The target is an archaeal protein of the DUF424 family, or possibly one domain of it.

Target sequence: MYVKFHIKGDRTVVAICDKDLIGKTLEDKKQCIEITERFYKGEKKTEKEVAVILQEATNINIIGKKSIALAIKQGVLDKEAVRKIKRIPHAQIYEGN

Starting binder, 75 residues in three helices: GFSEEEKEDILYNAKNVYQQLIASEEDSEERKRLRKRARELIKQVKKILGSGNPVLRYEVDNPRELVDSVEEALQ

Predicted complex (target, then binder):
């Protein structure tokens, strides 16, 4: 899995993505998601490393079957919050403070 | 107003644009587009707030808090 930390001031957004998705554009009638290198292609992390990051991060943008399954397993993401785009699961974890 | 499906789509897209806006490069073309999109989306979220609360299926419990976060990011 790729993990990229985006830091602006006191805010951090963590982008998490299955490796095979980089460069794809997923579009249906409701939305379009570009899986760009700038936002999603961070460092390669093991499942164990990503599990730790998932427990600590407050703002997460996460896409892919493997990445989403891990987030659900870690208890940080409710299955009901997952949206599928061209059969690829995507979710945001957002805390507003 | 918006159907329940449209409300969910608007809130979902607003969260995504917020996160991408925070992540965008200063003075980039992408940041300019994201700022414009964010302004459009928060107008729609404010309409949702004025018409009543949607049933939210993800972890954002308060659309007003999302509007505040986007507006802060736009400054």
């Amino acid at each position: 899995m790729y993990v990229k930390f985006h830091i602006k001031g006191d805010r951090t957004v963590v982008a998490i993505c299955d490796k095979d998705l980089i460069g794809k554009t997923l579009e249906d009638k409701k939305q379009c998601i570009e899986i760009t290198e700038r936002f999603y292609k961070g460092e390669k992390k093991t499942e164990k490393e990503v599990a730790v990051i998932l427990q600590e991060a407050t703002n997460i943008n996460i896409i892919g079957k493997k990445s989403i399954a891990l987030a659900i397993k870690q208890g940080v993401l409710d299955k009901e919050a997952v949206r599928k785009i061209k059969r690829i699961p995507h979710a945001q974890i957002y805390e507003g403070n | 107003g918006f159907s329940e499906e449209e409300k969910e789509d608007i809130l979902y897209n607003a969260k995504n644009v917020y996160q991408q806006l925070i992540a965008s490069e200063e003075d980039s073309e992408e940041r300019k587009r994201l700022r414009k999109r964010a302004r459009e989306l928060i107008k729609q979220v404010k309409k949702i707030l004025g018409s009543g609360n949607p049933v939210l299926r993800y972890e954002v419990d308060n659309p007003r808090e999302l509007v505040d976060s986007v507006e802060e990011a736009l400054q």

The site lies largely on the target's strands, which carry His6, Lys8, Arg11, Val13, Asn59 to Asn61, Arg83 and His90 to Tyr94. A loop adds Lys30, and a helix adds Arg38 and Phe39. The structures described here, and every judgment of binding, come from computation rather than measurement. Each step alters the binder and is compared with the reference, the best design up to that point.

The first step changes leucine 66 to glutamine in the third helix, where the leucine rests against the target's Tyr94. Owing to this substitution, the complex is predicted to weaken. The variant cannot be placed reliably, so its contacts are unknown, but a polar amide is probably a poorer neighbour for the aromatic ring than leucine is.

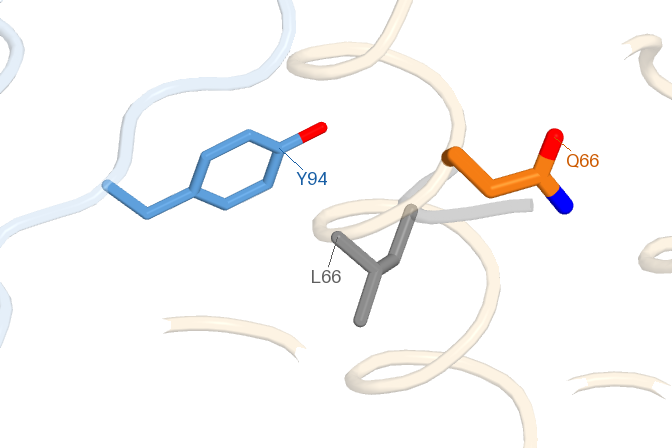
Leucine 66 to glutamine near the target's Tyr94, with the variant laid onto the earlier pose; old side chains are gray, new ones orange and target residues blue. Here and below, any dashes link polar atoms that lie close in one sampled model; the text counts only contacts that most of the models share.

The next step changes glutamate 26 to leucine, at a loop position with no lasting target contact. Of the two, the reference and the variant, neither is clearly the better predicted binder. The leucine reaches the target's Arg38, but a nonpolar touch on a flexible, charged side chain seems to add little.

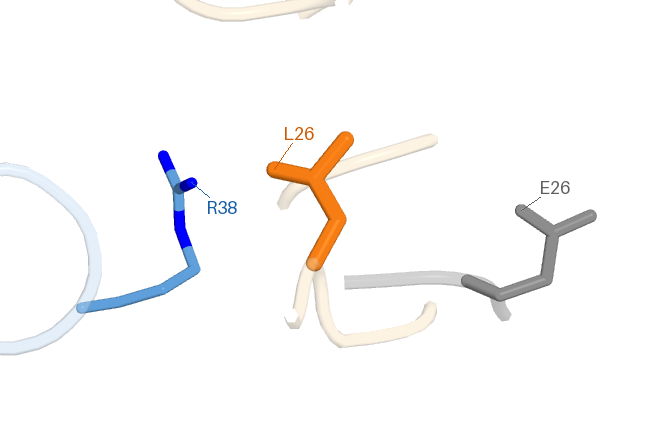
Glutamate 26 to leucine beside the target's Arg38, with the old binder laid onto the new pose.

In the second helix, valine 45 to isoleucine alters a residue that makes no consistent contact with the target. With it, the modelled complex seems more tightly bound, and the variant becomes the reference. The isoleucine also stays clear of the target, although the binder's Gln19 gains a hydrogen bond to the target's Asn59. Better packing within the binder is a possible cause, but the contacts do not establish one.

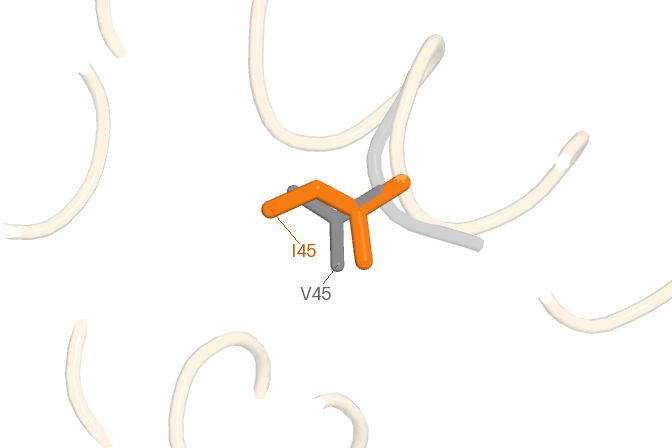
Valine 45 to isoleucine, with no target residue close enough to draw.

Glutamine 19 to methionine alters the middle of the first helix. The glutamine lies against the target's Val13 and Gln92 and hydrogen-bonds to Asn59, Asn61 and the backbone of Ile60 and Ile93. The thing to know about this substitution is that it weakens the predicted interaction. Methionine fills the same space and reaches Tyr94, but makes none of those bonds, probably leaving the target's polar groups covered and without partners.

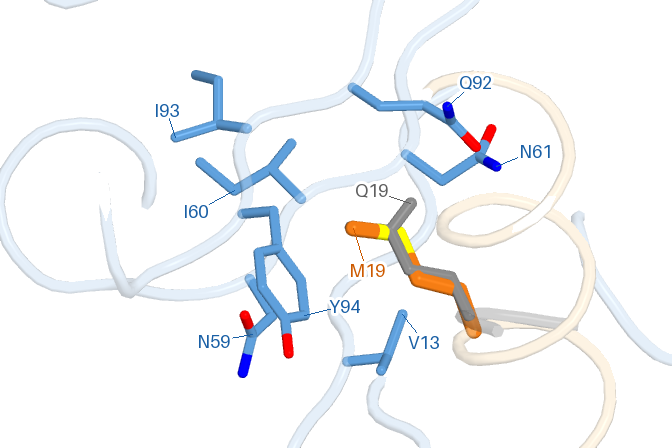
Glutamine 19 to methionine among the target's Val13, Asn59, Ile60, Asn61 and Gln92 to Tyr94.

One turn earlier comes lysine 15 to arginine, where the lysine lies along the target's Gln92 and Tyr94. Owing to the substitution, the computed complex weakens. Arginine keeps both neighbours, but the binder's Tyr18 leaves Tyr94 and its Gln19 loses the bond to the target's Ile60 backbone. The charge is unchanged, so the broader tip may be unsettling the fit nearby.

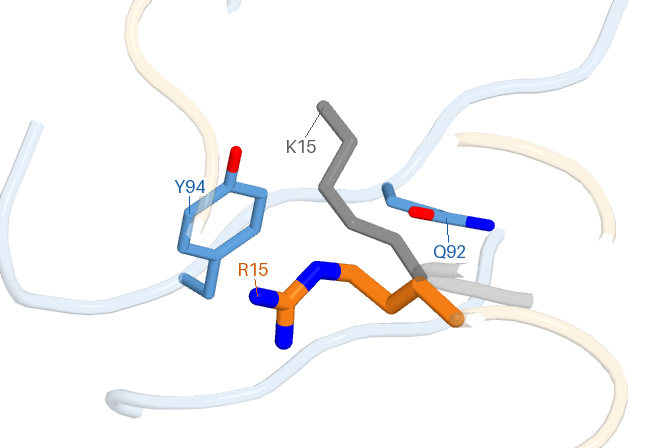
Lysine 15 to arginine beside the target's Gln92 and Tyr94.

The following step pairs alanine 23 to leucine with arginine 33 to phenylalanine. The alanine, in the first helix, sits against the target's His6 and Phe39; the arginine, in the second, has no regular partner on the target. Of the two designs, the reference is the better predicted binder. In the variant the pose moves: Leu23 touches the target's His6 and Val13, Phe33 meets its Glu34, and the binder's Glu5 loses its salt bridge to the target's Lys30. Leucine may be too large here, though either substitution could be responsible.

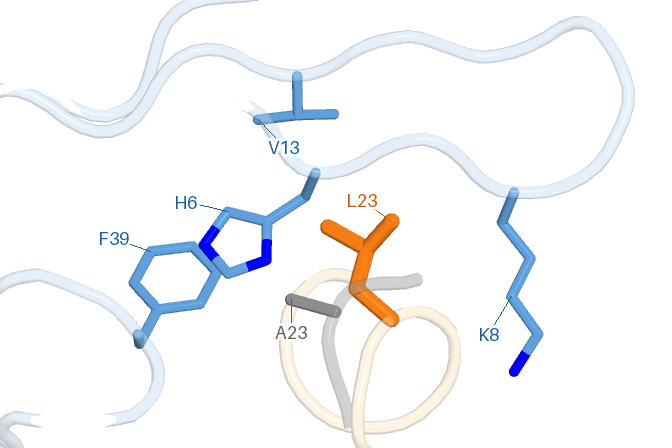
Alanine 23 to leucine among the target's His6, Lys8, Val13 and Phe39.

Serine 69 to aspartate, in the third helix, replaces a residue that hydrogen-bonds to the target's Tyr94. With this substitution, the complex seems more tightly bound in the prediction, and it is carried forward. Aspartate keeps the bond and adds a salt bridge to the target's Arg11, while the backbones of the binder's Glu65 and Leu66 also bond to Tyr94. The likely benefit is that one short acidic side chain serves both the arginine and the tyrosine.

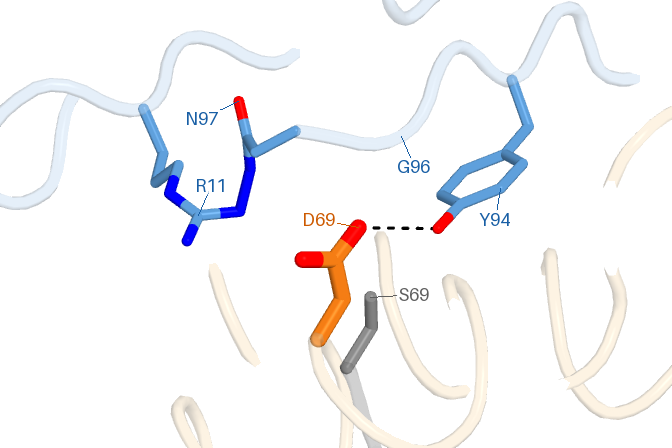
Serine 69 to aspartate with the target's Arg11, Tyr94, Gly96 and Asn97.

Aspartate 9 to asparagine is then combined with glutamate 25 to leucine. The aspartate, in the first helix, forms salt bridges with the target's Lys30 and Arg83, and the loop glutamate leans on its Arg38. What matters about this pair is that it greatly weakens the predicted interaction. Asn9 retains only a hydrogen bond to Arg83, and Leu25 has no lasting contact. Removing negative charge beside basic target residues is a plausible cause, but the loss cannot be divided between the substitutions.

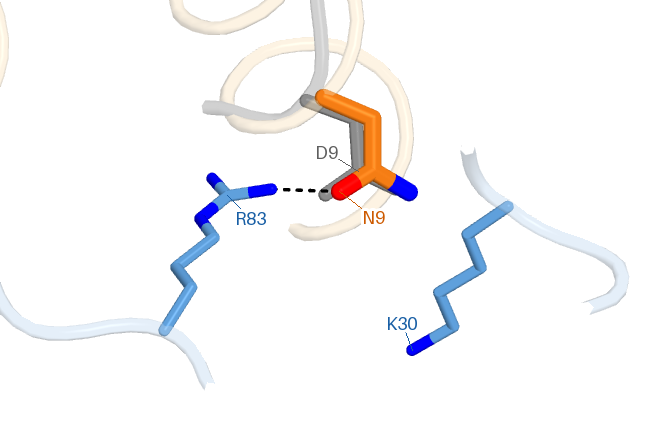
Aspartate 9 to asparagine beside the target's Lys30 and Arg83.

Another step joins glutamate 8 to leucine, in the first helix, with glutamate 72 to histidine, in the third. The backbone of Glu8 hydrogen-bonds to the target's Arg83, and Glu72 forms a salt bridge with its Arg11. Owing to these substitutions, the complex is expected to weaken sharply. No trustworthy pose emerges. Lost attraction to the arginines may be to blame, though neither change is tested alone.

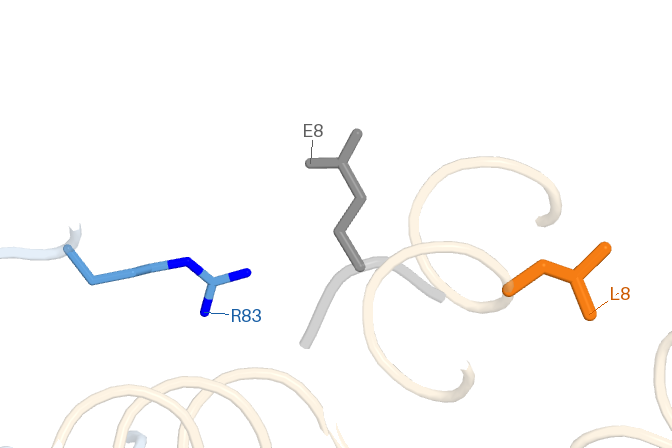
Glutamate 8 to leucine near the target's Arg83, with the variant laid onto the earlier pose.

Isoleucine 22 to threonine comes together with aspartate 61 to phenylalanine. The isoleucine, in the first helix, presses against the target's Arg11 and Val13, while the loop aspartate only grazes its Tyr94. Of the two designs, the reference is by far the better predicted binder. The variant settles differently, with Thr22 just brushing the target's Lys8 and Phe61 lying against its Gln92. The smaller, polar threonine may give up a hydrophobic anchor, or the new ring may displace the binder.

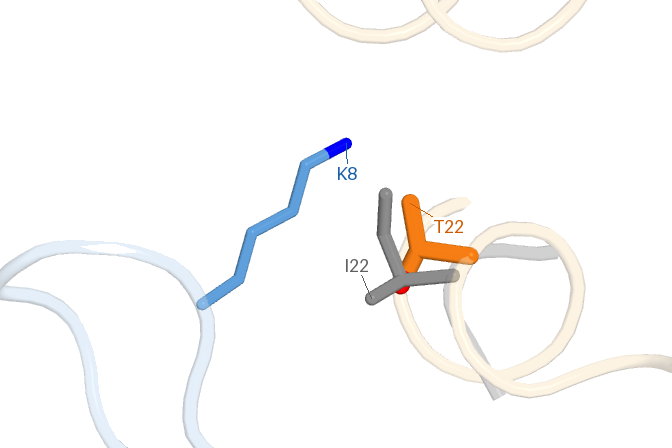
Isoleucine 22 to threonine near the target's Lys8, with the old binder laid onto the new pose.

Asparagine 16 to glycine removes a first-helix side chain that hydrogen-bonds to the target's Asn61. With it, the modelled complex seems more tightly bound, and this variant takes over as the reference. Glycine hardly meets the target's Gln92, but the binder's Lys15 gains a hydrogen bond to that residue's backbone. Glycine usually destabilizes a helix, so the gain may come from letting this one sit closer to the strand.

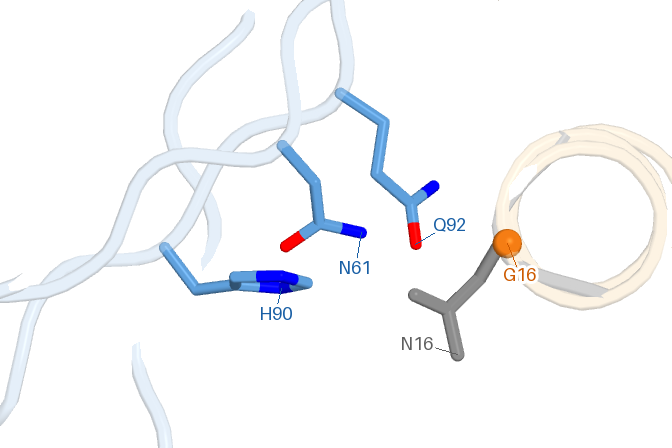
Asparagine 16 to glycine near the target's Asn61, His90 and Gln92.

Glutamate 65 to aspartate shortens a third-helix residue that touches the target's Gly96 and bonds to Tyr94 through its own backbone. This substitution turns out to leave the predicted interaction essentially alone. The Gly96 contact goes, but the backbone bond, which needs no particular side chain, remains.

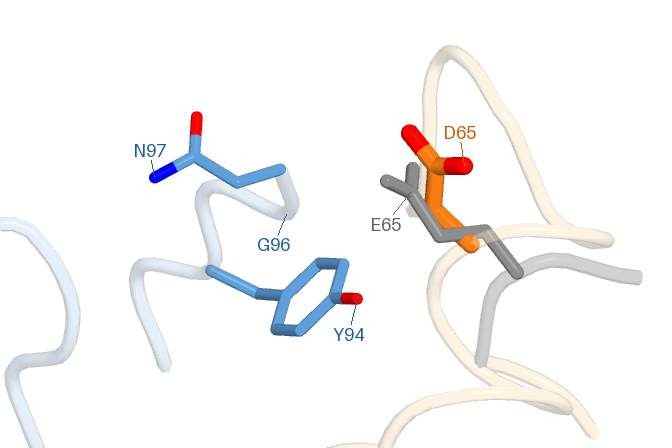
Glutamate 65 to aspartate near the target's Tyr94, Gly96 and Asn97.

Glutamine 19 to lysine revisits the residue that now touches the target's Val13 and bonds to Asn61 and the backbone of Ile60 and Ile93. After this substitution, the computed complex holds about as well as before. Lysine occupies the same hollow and hydrogen-bonds to the target's Gln92 and Ile93 backbone. Set beside the methionine result, this suggests that the position needs a tip able to donate hydrogen bonds.

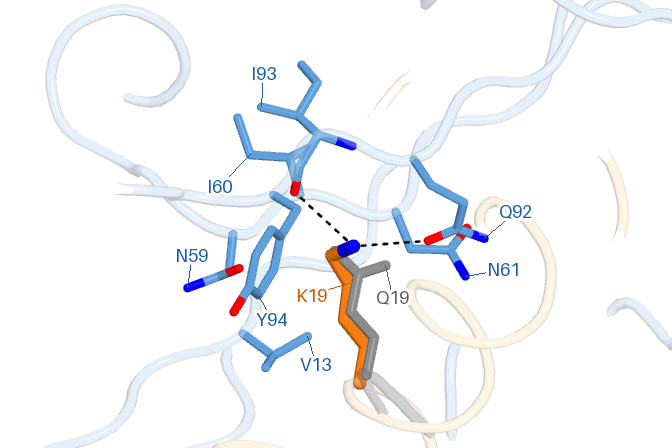
Glutamine 19 to lysine among the target's Val13, Asn59, Ile60, Asn61 and Gln92 to Tyr94.

Glutamate 65 to glutamine removes the charge from the residue beside the target's Tyr94 and Gly96. Of the reference and this variant, neither is predicted to bind appreciably better. The backbone bond to Tyr94 again survives, suggesting that it matters more than the side chain's length or charge.

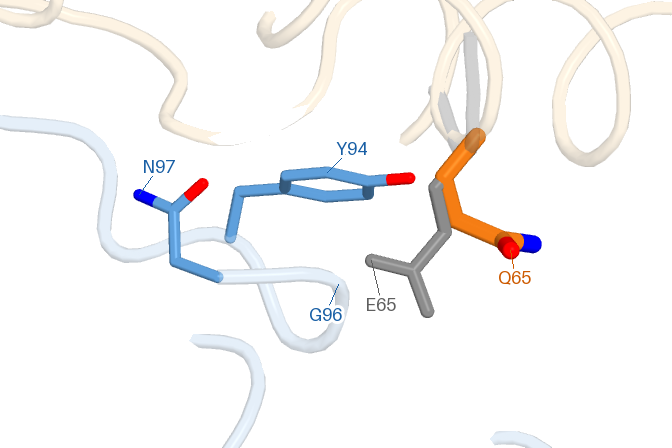
Glutamate 65 to glutamine near the target's Tyr94, Gly96 and Asn97.

Glutamate 8 to aspartate shortens the residue whose backbone bonds to the target's Arg83. With it, the modelled complex seems about as tightly bound. Aspartate keeps that bond and adds a salt bridge to Arg83, to no clear benefit, perhaps because the binder's Asp9 already pairs with this arginine.

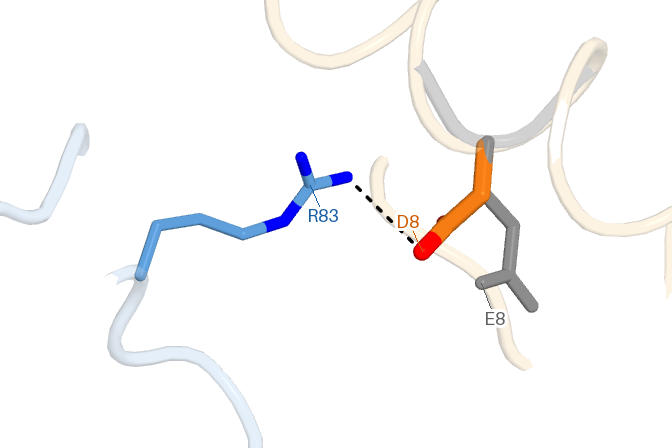
Glutamate 8 to aspartate beside the target's Arg83.

Lysine 15 to asparagine replaces a side chain that lies along the target's Gln92 and Tyr94 and now bonds to the Gln92 backbone. The point to note is that this substitution weakens the predicted interaction. Asparagine keeps those same contacts, so they do not explain the result, although a salt bridge from the binder's Glu26 to the target's Lys8 disappears. Since arginine also fares worse, lysine's long, slender shape may suit this spot.

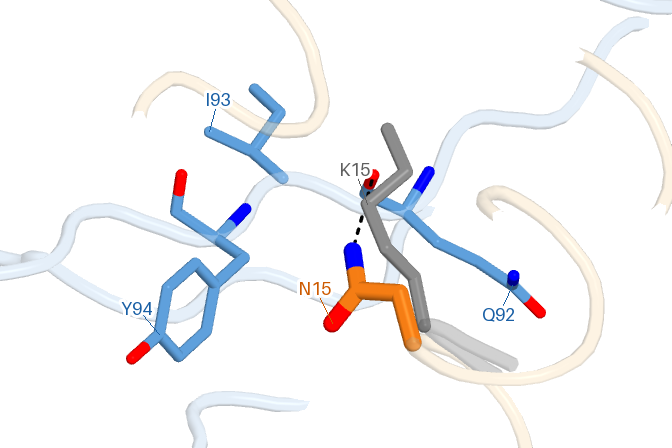
Lysine 15 to asparagine beside the target's Gln92, Ile93 and Tyr94.

Glutamine 20 to histidine is paired with alanine 73 to leucine. The glutamine, in the first helix, rests against the target's Phe39, and the alanine, in the third, only just reaches its Lys8. Owing to these substitutions, the complex is predicted to strengthen, and both are kept. His20 stays against Phe39, while Leu73 lies along the target's Lys8 and Arg11. Ring-to-ring contact and cover for the nonpolar stems of those basic residues could each help, but their shares are unknown.

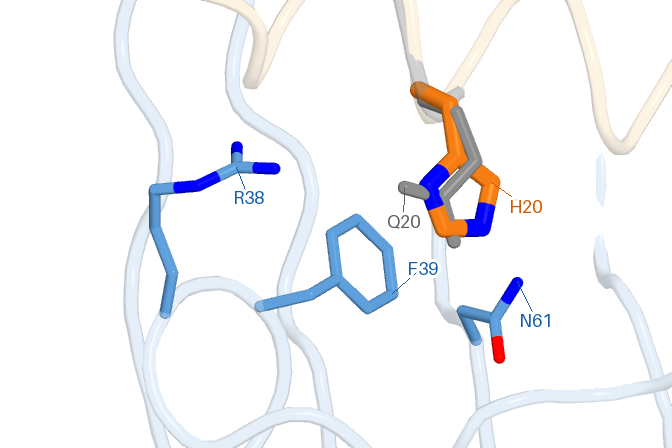
Glutamine 20 to histidine near the target's Arg38, Phe39 and Asn61.

That variant is the best design overall. It carries asparagine 16 to glycine, glutamine 20 to histidine, valine 45 to isoleucine, serine 69 to aspartate and alanine 73 to leucine. It is predicted to bind far better than the starting design, and its interface is modelled with confidence.

Final binder: GFSEEEKEDILYNAKGVYQHLIASEEDSEERKRLRKRARELIKQIKKILGSGNPVLRYEVDNPRELVDDVEELLQ

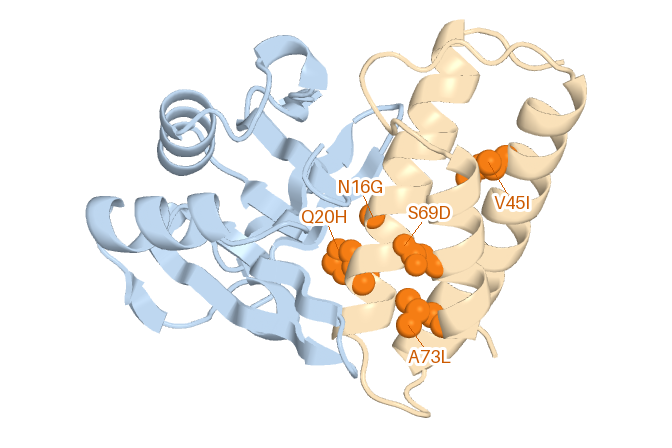
The whole final complex, with the target pale blue, the binder pale orange and the side chains that differ from the start as orange spheres.

The predictions favor a binder that meets this target's basic residues with acids: Glu5 and Asp9 at the target's Lys30 and Arg83, Glu30 at its Arg38, and Asp69 and Glu72 at its Arg11. Of these, only Asp69 is tested alone. Between the charged patches, they favor nonpolar cover, with the binder's Leu66 and Tyr18 against the target's Tyr94, and its Ile22 against Val13 and Arg11. The binder's Tyr12, never varied, lies across the target's Arg83, His90 and Gln92.

Along the first helix, the models prefer lysine at binder position 15, glycine over asparagine at 16, and a hydrogen-bond donor such as glutamine or lysine at 19. Histidine at 20 and leucine at 73 are favored as a pair, and isoleucine at 45 helps from outside the interface. Positions 8, 26 and 65 tolerate the single substitutions tried.

The predictions argue against glutamine at binder position 66, methionine at 19, and arginine or asparagine at 15. On the less direct evidence of paired substitutions, they also discourage enlarging Ala23, making Ile22 smaller and polar, or removing acids that face the target's lysines and arginines.